# Interface mutations in a nanobody designed against CbpM

Target, chaperone modulatory protein CbpM from Rhodobacterales: MKPATVQTAVVVSLSLDELCRFCQADRNWIIDLVEHGVLEPEGASVQSWQFHSVSIARAKKARRLNRDLGVNTAGVALVLDLLAEREEMLRRLAVLGDG

Starting nanobody: QVQLVESGGGSVQAGGSLRLSCAASGSISDDSIMGWYRQAPGKQRELVAAIITIEEMQYADFVKGRFTISRDNAKNTVYLQMNSLKPEDTAVYYCKAEVFGDGTAGGIRNYWGQGTQVTVSS

The two are predicted to dock like this:
């Protein structure tokens, strides 16, 4: 489905090209992130992809890992998974601390 | 916590101009996405304009060059200059900030202002 005539009520969405510009990243690099499950755009094809808040945030994080540390896309997927696990563990610890 | 306070709304005759301001309290990074949305009675809230980076903006089709969004990071303020106003622009205008979390695996926080009324009479 193409939402060309419908404005989002709540959230900015970026096309693939817009996300590449936002992250200062190559098109194939962003596609690789999608293939690794790092990003989950809406849309049936690359040309119709729309990236929303969560994917935009993850793409920014992925780009920082790649640019600053040289982590490739497979490594980004692993690091982001580990960070998510760490956040969950910290959240569980905070609940136990509240007791 | 970030609080957004809109100002600059009011009543104006068709063809007139208004400048909306959205001042943010709290820490907002340069890479936050800031935008203006509006909601007319009986309609869904819709995007008016967003500033993605200082050099990259998105505008809804109905804007047609009449509005300009800008951002002053030193003042933590986003502006919407509205020119050639039409009665159909009558709505409550809301400021929104999408703030990307630090140290998280893709965290984002959304903040909304309380809204400012814009009324355009014929």
């Amino acid at each position: 489905m193409k939402p060309a005539t419908v404005q989002t009520a709540v959230v900015v969405s970026l096309s693939l090209d817009e996300l590449c510009r936002f992250c200062q990243a190559d098109r194939n690099w962003i596609i690789d992130l999608v293939e690794h499950g790092v990003l989950e755009p809406e849309g049936a094809s690359v040309q119709s992809w729309q990236f929303h808040s969560v994917s935009i945030a993850r793409a920014k994080k992925a780009r920082r890992l790649n640019r600053d540390l040289g982590v490739n896309t497979a490594g980004v997927a692993l690091v982001l998974d580990l960070l998510a696990e760490r956040e969950e563990m910290l959240r569980r610890l905070a609940v136990l601390g509240d007791g | 916590q970030v609080q957004l306070v809109e100002s600059g709304g009011g009543s104006v005759q068709a063809g007139g101009s208004l400048r909306l301001s959205c001042a943010a309290s709290g820490s907002i990074s340069d890479d936050s996405i800031m935008g203006w949305y509006r909601q007319a009675p009986g309609k869904q809230r819709e995007l008016v304009a967003a500033i993605i980076t200082i050099e990259e903006m998105q505008y809804a089709d109905f804007v047609k060059g009449r509005f300009t969004i800008s951002r002053d990071n030193a003042k933590n303020t986003v502006y919407l200059q509205m020119n050639s106003l039409k009665p159909e622009d009558t709505a409550v205008y809301y400021c929104k900030a999408e703030v990307f979390g630090d140290g998280t695996a893709g965290g984002i926080r959304n903040y909304w202002g309380q809204g400012t009324q814009v009324t355009v009479s014929s």

The starting site centered on target Phe22, Ile56 and Ala57, a hydrophobic patch on helices that also carried Glu18, Arg21, Arg58, Lys60 and Lys61. Numbering is sequential along each chain and follows no antibody scheme.

All structures and outcomes described here were computed, and none was measured. Each variant was made from the best nanobody so far, termed the parent.

## 1. Ile52→Val

Ile52, in CDR2, rested against target Phe22. The variant was predicted to bind about as well as the parent and was not kept. Valine reached target Leu14 as well as Phe22, suggesting that a smaller branched side chain sufficed.

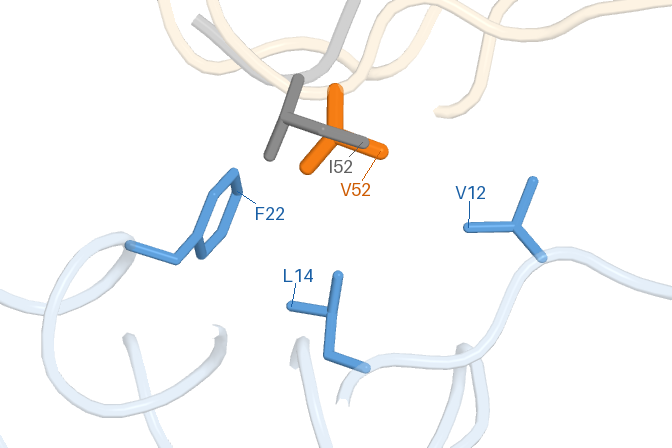
Ile52→Val with target Val12, Leu14 and Phe22 (old side chain gray, new orange, target blue). The close-ups each come from a single predicted structure, whose polar contacts are dashed; a bond that most other predictions lack is treated as absent in the text.

## 2. Glu98→Ile and Gly103→Tyr

In CDR3, Glu98 hydrogen-bonded to target Ser53, and Gly103 grazed target Lys61. Predicted binding was weaker than that of the parent, which was retained. The variant could not be placed reliably, leaving the cause unresolved.

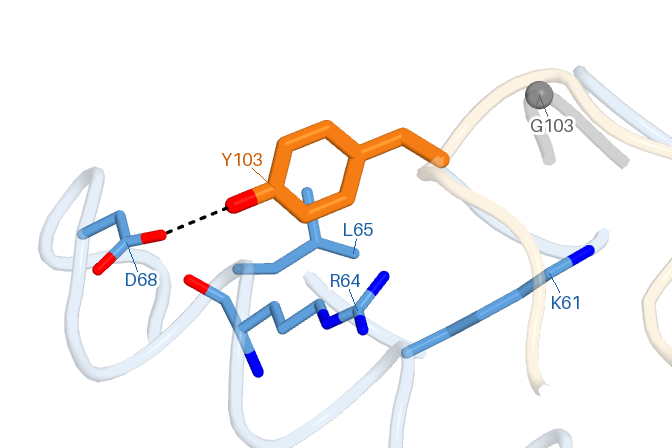
Gly103→Tyr with target Lys61, Arg64, Leu65 and Asp68.

## 3. Asp31→Ser and Gly103→Leu

Asp31, in CDR1, formed a salt bridge with target Lys60, while Gly103 lay near target Lys61. The modelled complex was about equally stable, and the parent was kept. Serine hydrogen-bonded to target Lys60, and leucine contacted target Lys61 and Leu65, perhaps offsetting the lost salt bridge.

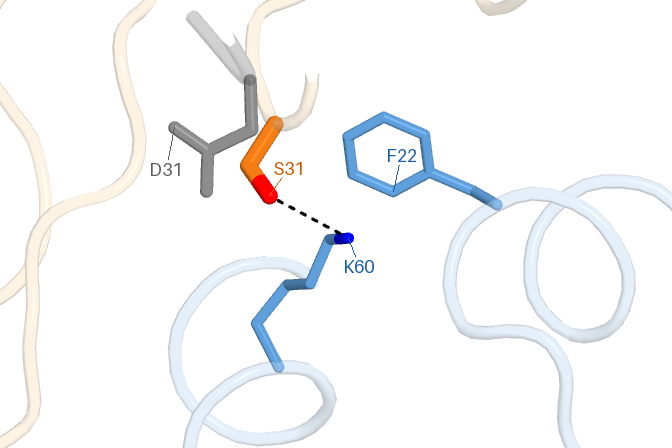
Asp31→Ser with target Phe22 and Lys60.

## 4. Glu98→Tyr and Ala105→Phe

Glu98 hydrogen-bonded to target Ser53, and Ala105 touched target Leu80. Following these mutations, predicted binding was essentially unaltered, and neither was kept. In a shifted pose, tyrosine lay against target Ser53, Val54 and Ala57, and phenylalanine against target Leu83. The rings apparently rearranged the interface without net benefit.

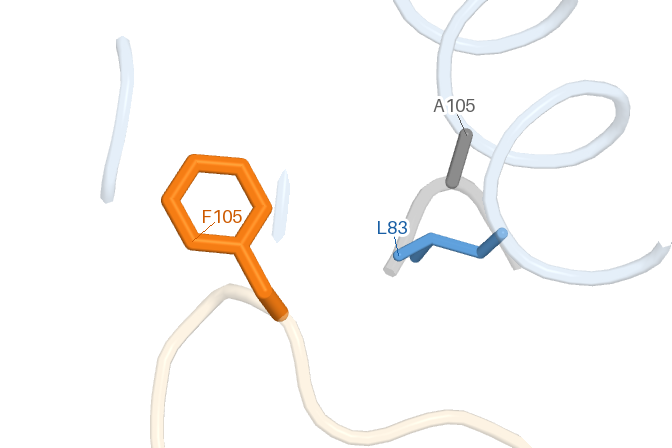
Ala105→Phe with target Leu83, the parent overlaid on the variant's pose.

## 5. Gly103→Ala

Gly103 made marginal contact with target Lys61. The mutant looked neutral in the prediction, so the parent stayed. Alanine likewise only brushed that lysine, its methyl group probably adding little buried surface.

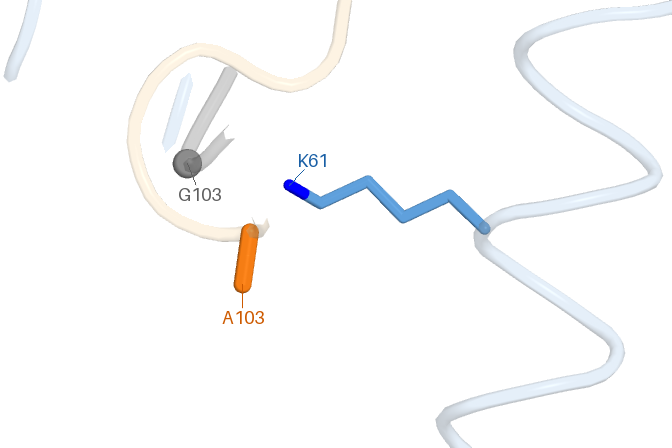
Gly103→Ala with target Lys61.

## 6. Ile33→Lys and Gly103→Thr

Ile33, in CDR1, contacted target Phe22, and Gly103 skimmed target Lys61. The variant was predicted to bind far worse and was discarded. No reliable pose emerged. A charge beside the hydrophobic patch was a plausible cause, although the mutations were not separated.

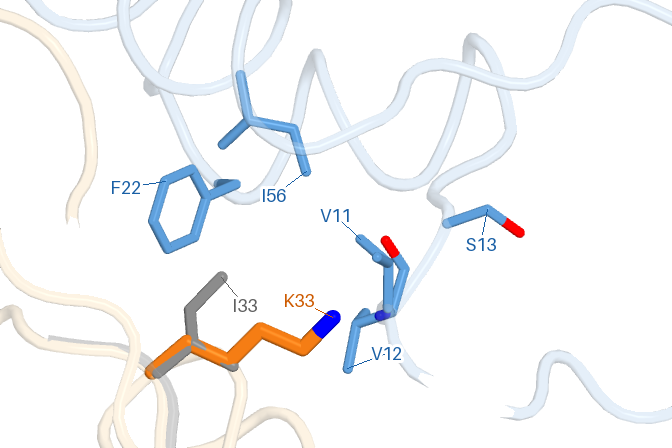
Ile33→Lys, overlaid on the parent's pose, with target Val12, Phe22 and Ile56.

## 7. Phe100→Asp and Ala105→Arg

Phe100, in CDR3, covered target Phe22, Ile56 and Ala57, while Ala105 touched target Leu80. Computed binding was far weaker than that of the parent, which was retained. The pose was uncertain, but both mutations introduced charges at nonpolar contacts, and either could have been costly.

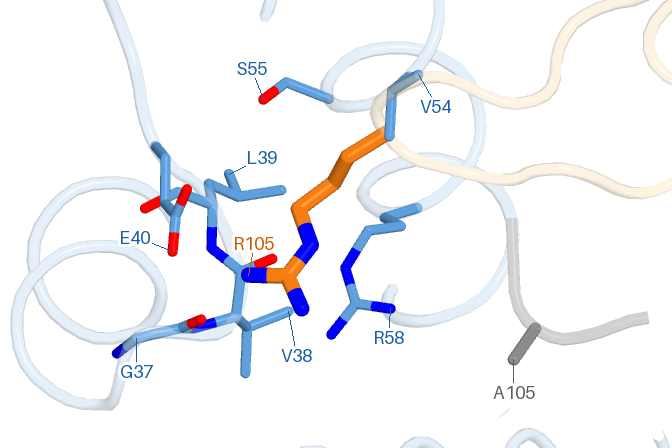
Ala105→Arg, overlaid on the parent's pose, with target Val38, Glu40, Val54 and Arg58.

## 8. Ile33→Gln

Ile33, which lay against target Phe22, was mutated alone. The complex was predicted to be far less stable, and the variant was dropped. No dependable structure resulted. Because glutamine is polar but uncharged, the loss suggested that this position needed a hydrophobic side chain, and that avoiding charge was not enough.

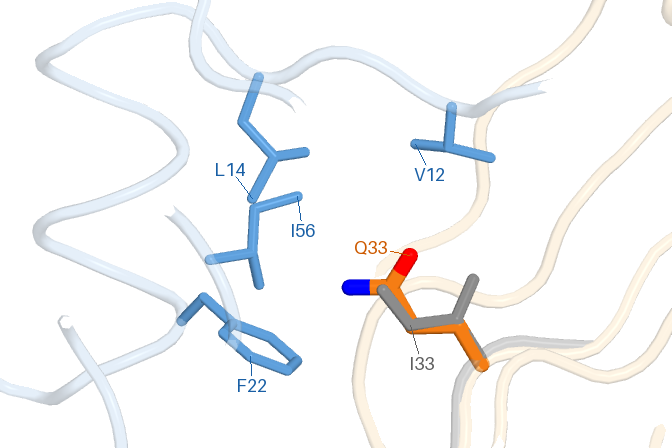
Ile33→Gln, overlaid on the parent's pose, with target Val12, Leu14, Phe22 and Ile56.

## 9. Glu98→Asp

Glu98 hydrogen-bonded to target Ser53. Following the mutation, predicted binding was about the same, and the parent remained. The shorter aspartate made no persistent target contact, while binder Asp102 gained a salt bridge with target Arg64. The hydrogen bond therefore seemed dispensable or readily compensated.

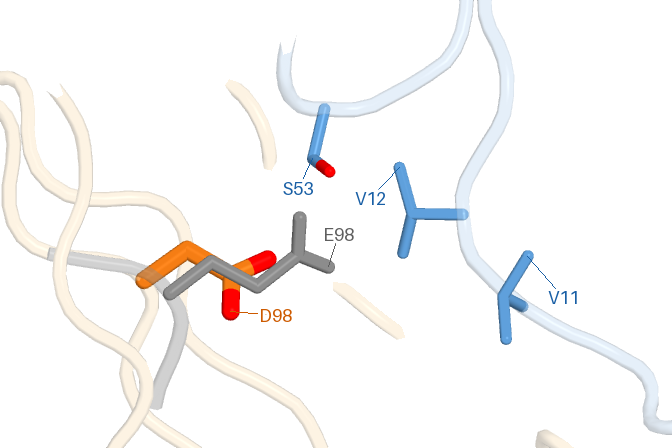
Glu98→Asp with target Val11, Val12 and Ser53.

## 10. Gln58→Tyr

Gln58, in CDR2, hydrogen-bonded to target Glu18. In the prediction, the mutant looked like a large step backward, and it was set aside. Its placement was unresolved, but a bulky ring may have been unable to match the fit and hydrogen bonding of the amide.

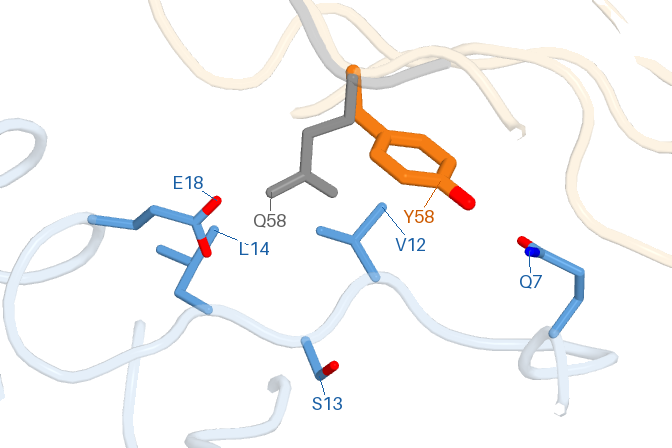
Gln58→Tyr, overlaid on the parent's pose, with target Gln7, Ser13, Leu14 and Glu18.

## 11. Asp31→Phe

Asp31 lay against target Lys60 and paired with its charge. The variant was predicted to bind far worse and was not kept. It had no trustworthy pose. Serine had been tolerated in variant 3, so the ring's bulk or lack of polarity probably mattered more than the missing charge.

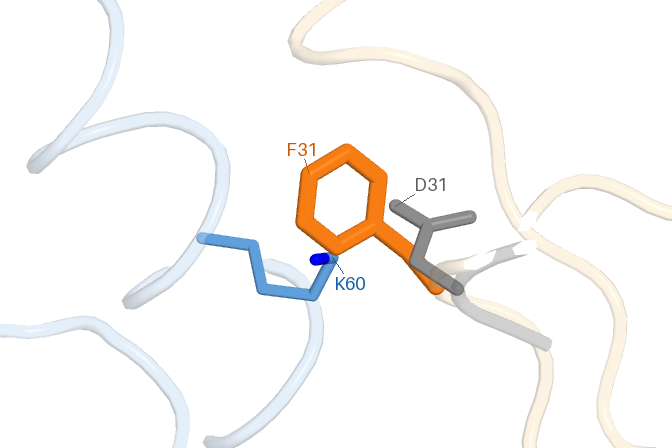
Asp31→Phe, overlaid on the parent's pose, with target Lys60.

## 12. Phe100→Val and Gly107→Arg

Phe100 spanned target Phe22, Ile56 and Ala57, and Gly107 just reached that alanine. Predicted binding was far weaker than that of the parent, which was retained. Without a reliable pose, the cause remained open: valine may have underfilled the patch, or arginine may have crowded a positively charged helix.

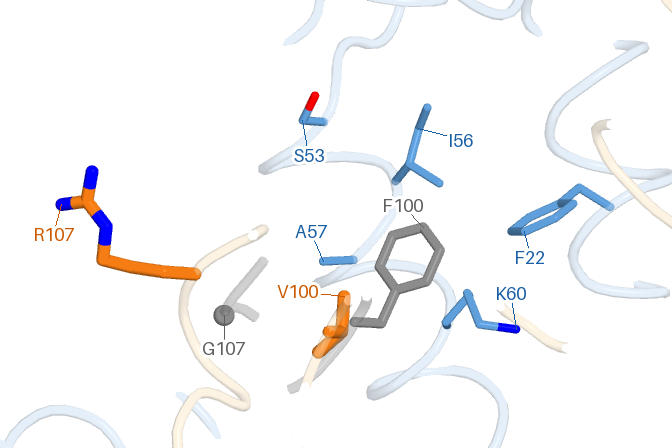
Phe100→Val and Gly107→Arg, overlaid on the parent's pose, with target Phe22, Ser53, Ile56, Ala57 and Lys60.

## 13. Glu56→Ile and Met57→Ile

In CDR2, Glu56 formed a salt bridge with target Arg21, whereas Met57 had no consistent target contact. Following these mutations, the modelled complex was more stable, and the variant became the parent.

The pose shifted, with binder Ile56 resting against target Glu18 and binder Ile57 still lacking a steady partner. Removing a negative charge near that glutamate may have helped, as may isoleucine's preference for an extended backbone. Neither mutation was tested alone.

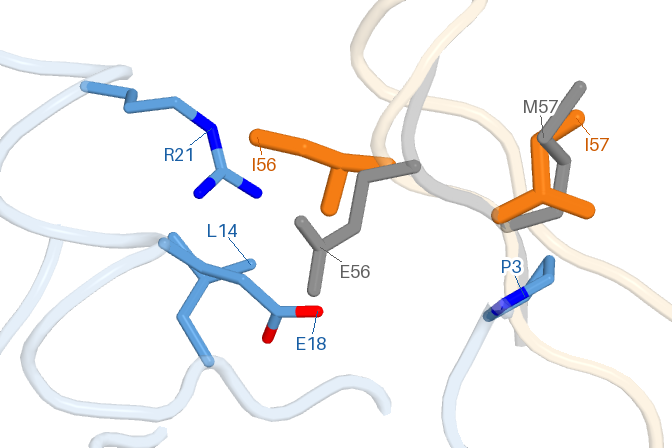
Glu56→Ile and Met57→Ile with target Pro3, Leu14, Glu18 and Arg21, the earlier binder overlaid on the variant's pose.

## 14. Phe100→Ser

Phe100 now contacted target Phe22, Ile56, Ala57 and Lys60. Following the mutation, predicted binding was reduced, and the parent was kept. Serine only grazed target Ala57 and Lys60, the pose moved, and binder Thr104 lost its hydrogen bond to target Glu87. This single change suggested that the large ring helped seat CDR3 on the patch.

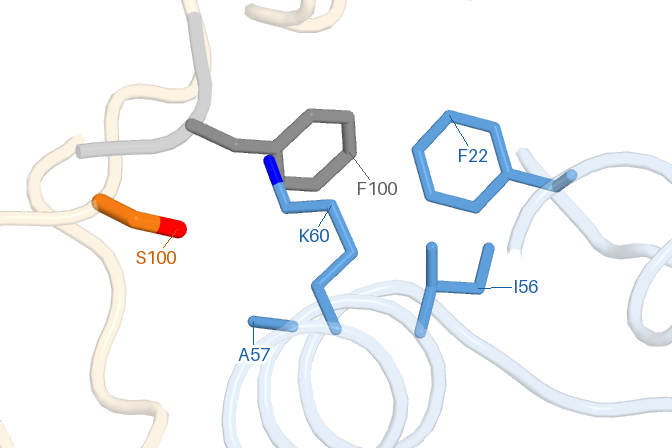
Phe100→Ser with target Phe22, Ile56, Ala57 and Lys60.

## 15. Ile52→Val and Gly106→Asp

Ile52 contacted target Leu14 and Phe22, while Gly106 lightly touched target Ala57, Arg58 and Lys61. The mutant looked like an improvement in predicted binding, and both mutations were carried forward.

Valine met target Val12 and Leu14. Aspartate lay against target Val54 and formed a salt bridge with target Arg58. Binder Leu47 gained contacts with target Ala9 and Val11, and binder Tyr59 with target Val6, although binder Thr104 lost its bond to target Glu87. The salt bridge was a plausible contributor, since Ile52→Val alone had been neutral, but that comparison involved an earlier parent.

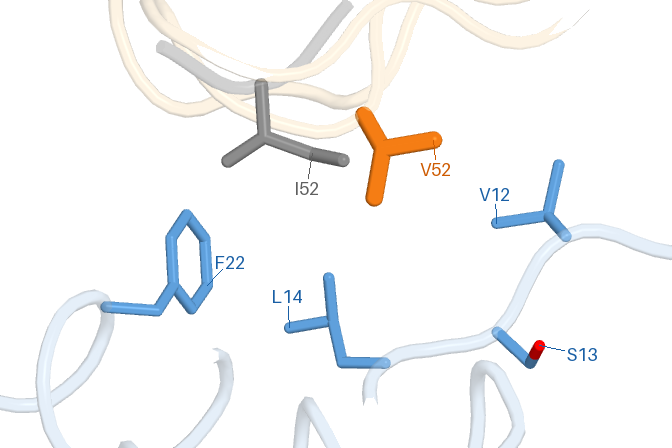
Ile52→Val with target Val12, Ser13, Leu14 and Phe22.

## 16. Gln58→Phe and Tyr59→Met

Gln58 hydrogen-bonded to target Gln7 and the backbone of target Ser13, and touched target Ala9. Tyr59 rested on target Val6 and paired backbone to backbone with target Gln7 and Ala9. The variant was predicted to bind far worse and was discarded. It could not be positioned with confidence. The result echoed variant 10, suggesting that rings suited position 58 poorly, though Tyr59→Met may also have contributed.

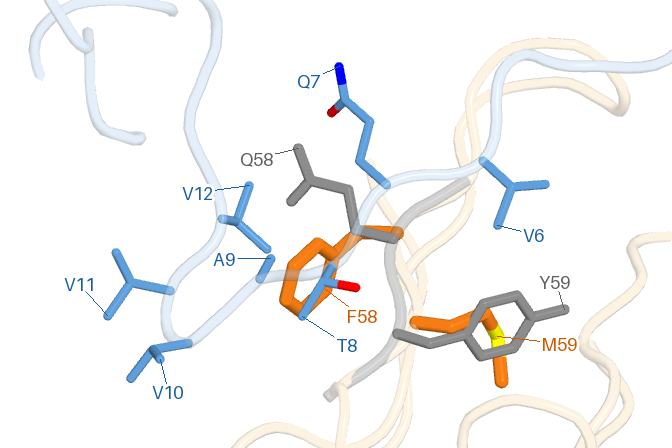
Gln58→Phe and Tyr59→Met, overlaid on the parent's pose, with target Val6 through Val12.

## 17. Gly101→Thr

Gly101, in CDR3, made no sustained contact with the target. Predicted binding was far stronger than that of the parent, and the variant replaced it.

Threonine had no steady target contact either. Binder Asp106 gained packing against target Arg58, and binder Asp61 lost contact with target Thr8, changes that did not explain so large a gain. Replacing a flexible glycine may have restrained the loop in a favorable shape.

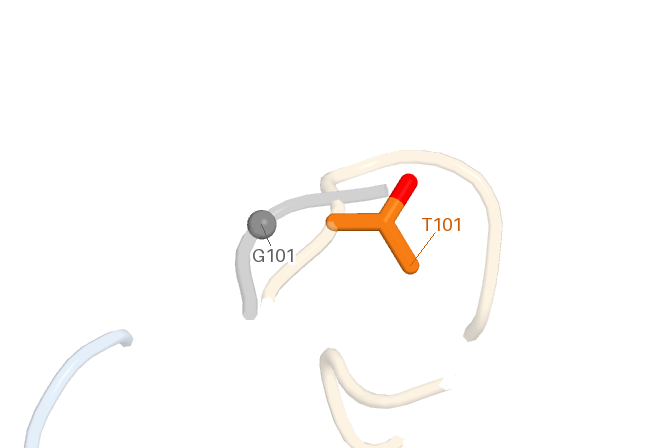
Gly101→Thr, with no target residue near enough to be drawn.

## 18. Ile56→Arg and Phe100→Gln

Binder Ile56 touched target Glu18, and Phe100 covered target Phe22, Ile56, Ala57 and Lys60. Following these mutations, the modelled complex was far less stable, and the parent was retained.

In a shifted pose, arginine formed a salt bridge with target Glu18 and a hydrogen bond to the backbone of target Ser13, while glutamine contacted only target Lys60. Lost hydrophobic packing probably outweighed the new polar contacts, consistent with variant 14, although arginine's own effect was not isolated.

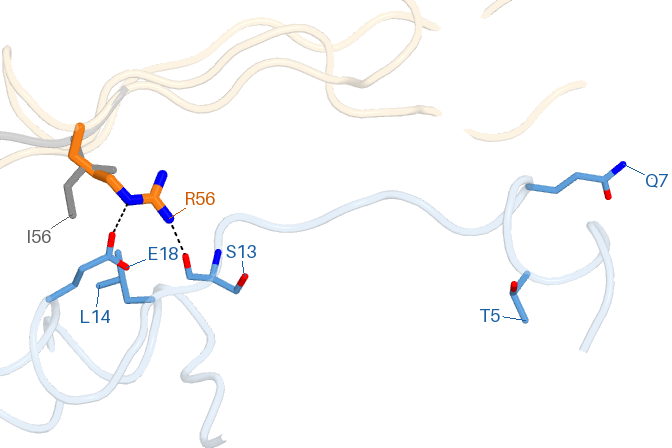
Ile56→Arg with target Thr5, Gln7, Ser13, Leu14 and Glu18.

## Final design and target preferences

The best design was variant 17: QVQLVESGGGSVQAGGSLRLSCAASGSISDDSIMGWYRQAPGKQRELVAAIVTIEIIQYADFVKGRFTISRDNAKNTVYLQMNSLKPEDTAVYYCKAEVFTDGTADGIRNYWGQGTQVTVSS

It carried Ile52→Val, Glu56→Ile, Met57→Ile, Gly101→Thr and Gly106→Asp. Its interface was modelled with confidence, and it was predicted to bind far better than the starting nanobody.

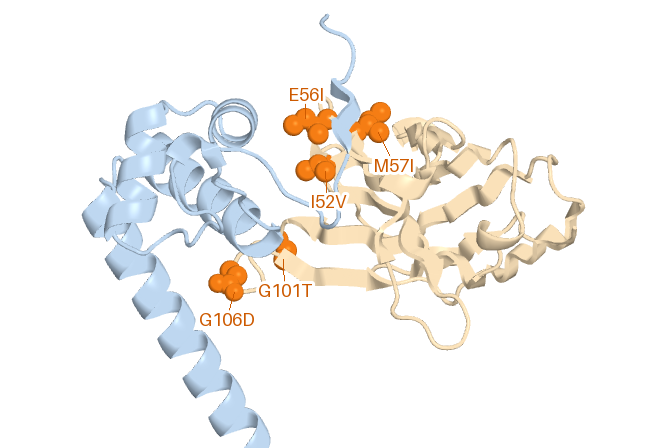
The whole final complex, with the target pale blue, the binder pale orange and side chains that differ from the start as orange spheres.

The predictions favored hydrophobic coverage of the center of the site. Binder Phe100 supplied a large ring over target Phe22, Ile56 and Ala57, while the branched aliphatic Ile33 and Val52 together covered target Val12 and Leu14.

They also favored a CDR2 paired with the target's N-terminal strand. In the final model, binder Glu55, Ile57 and Tyr59 made the backbone hydrogen bonds, Gln58 added those of its amide, and Ile56 lay against target Glu18. Around the center, binder Asp31, Glu55, Asp102 and Asp106 complemented target Lys60, Arg21, Arg64 and Arg58, respectively. Threonine was strongly preferred to glycine at binder position 101 despite lacking a steady contact.

The predictions disfavored polar replacements of binder Ile33, aromatic residues at binder positions 31 and 58, and every variant that gave up Phe100. Binder positions 98, 103 and 105 tolerated some substitutions, but no variant with added bulk there improved predicted binding.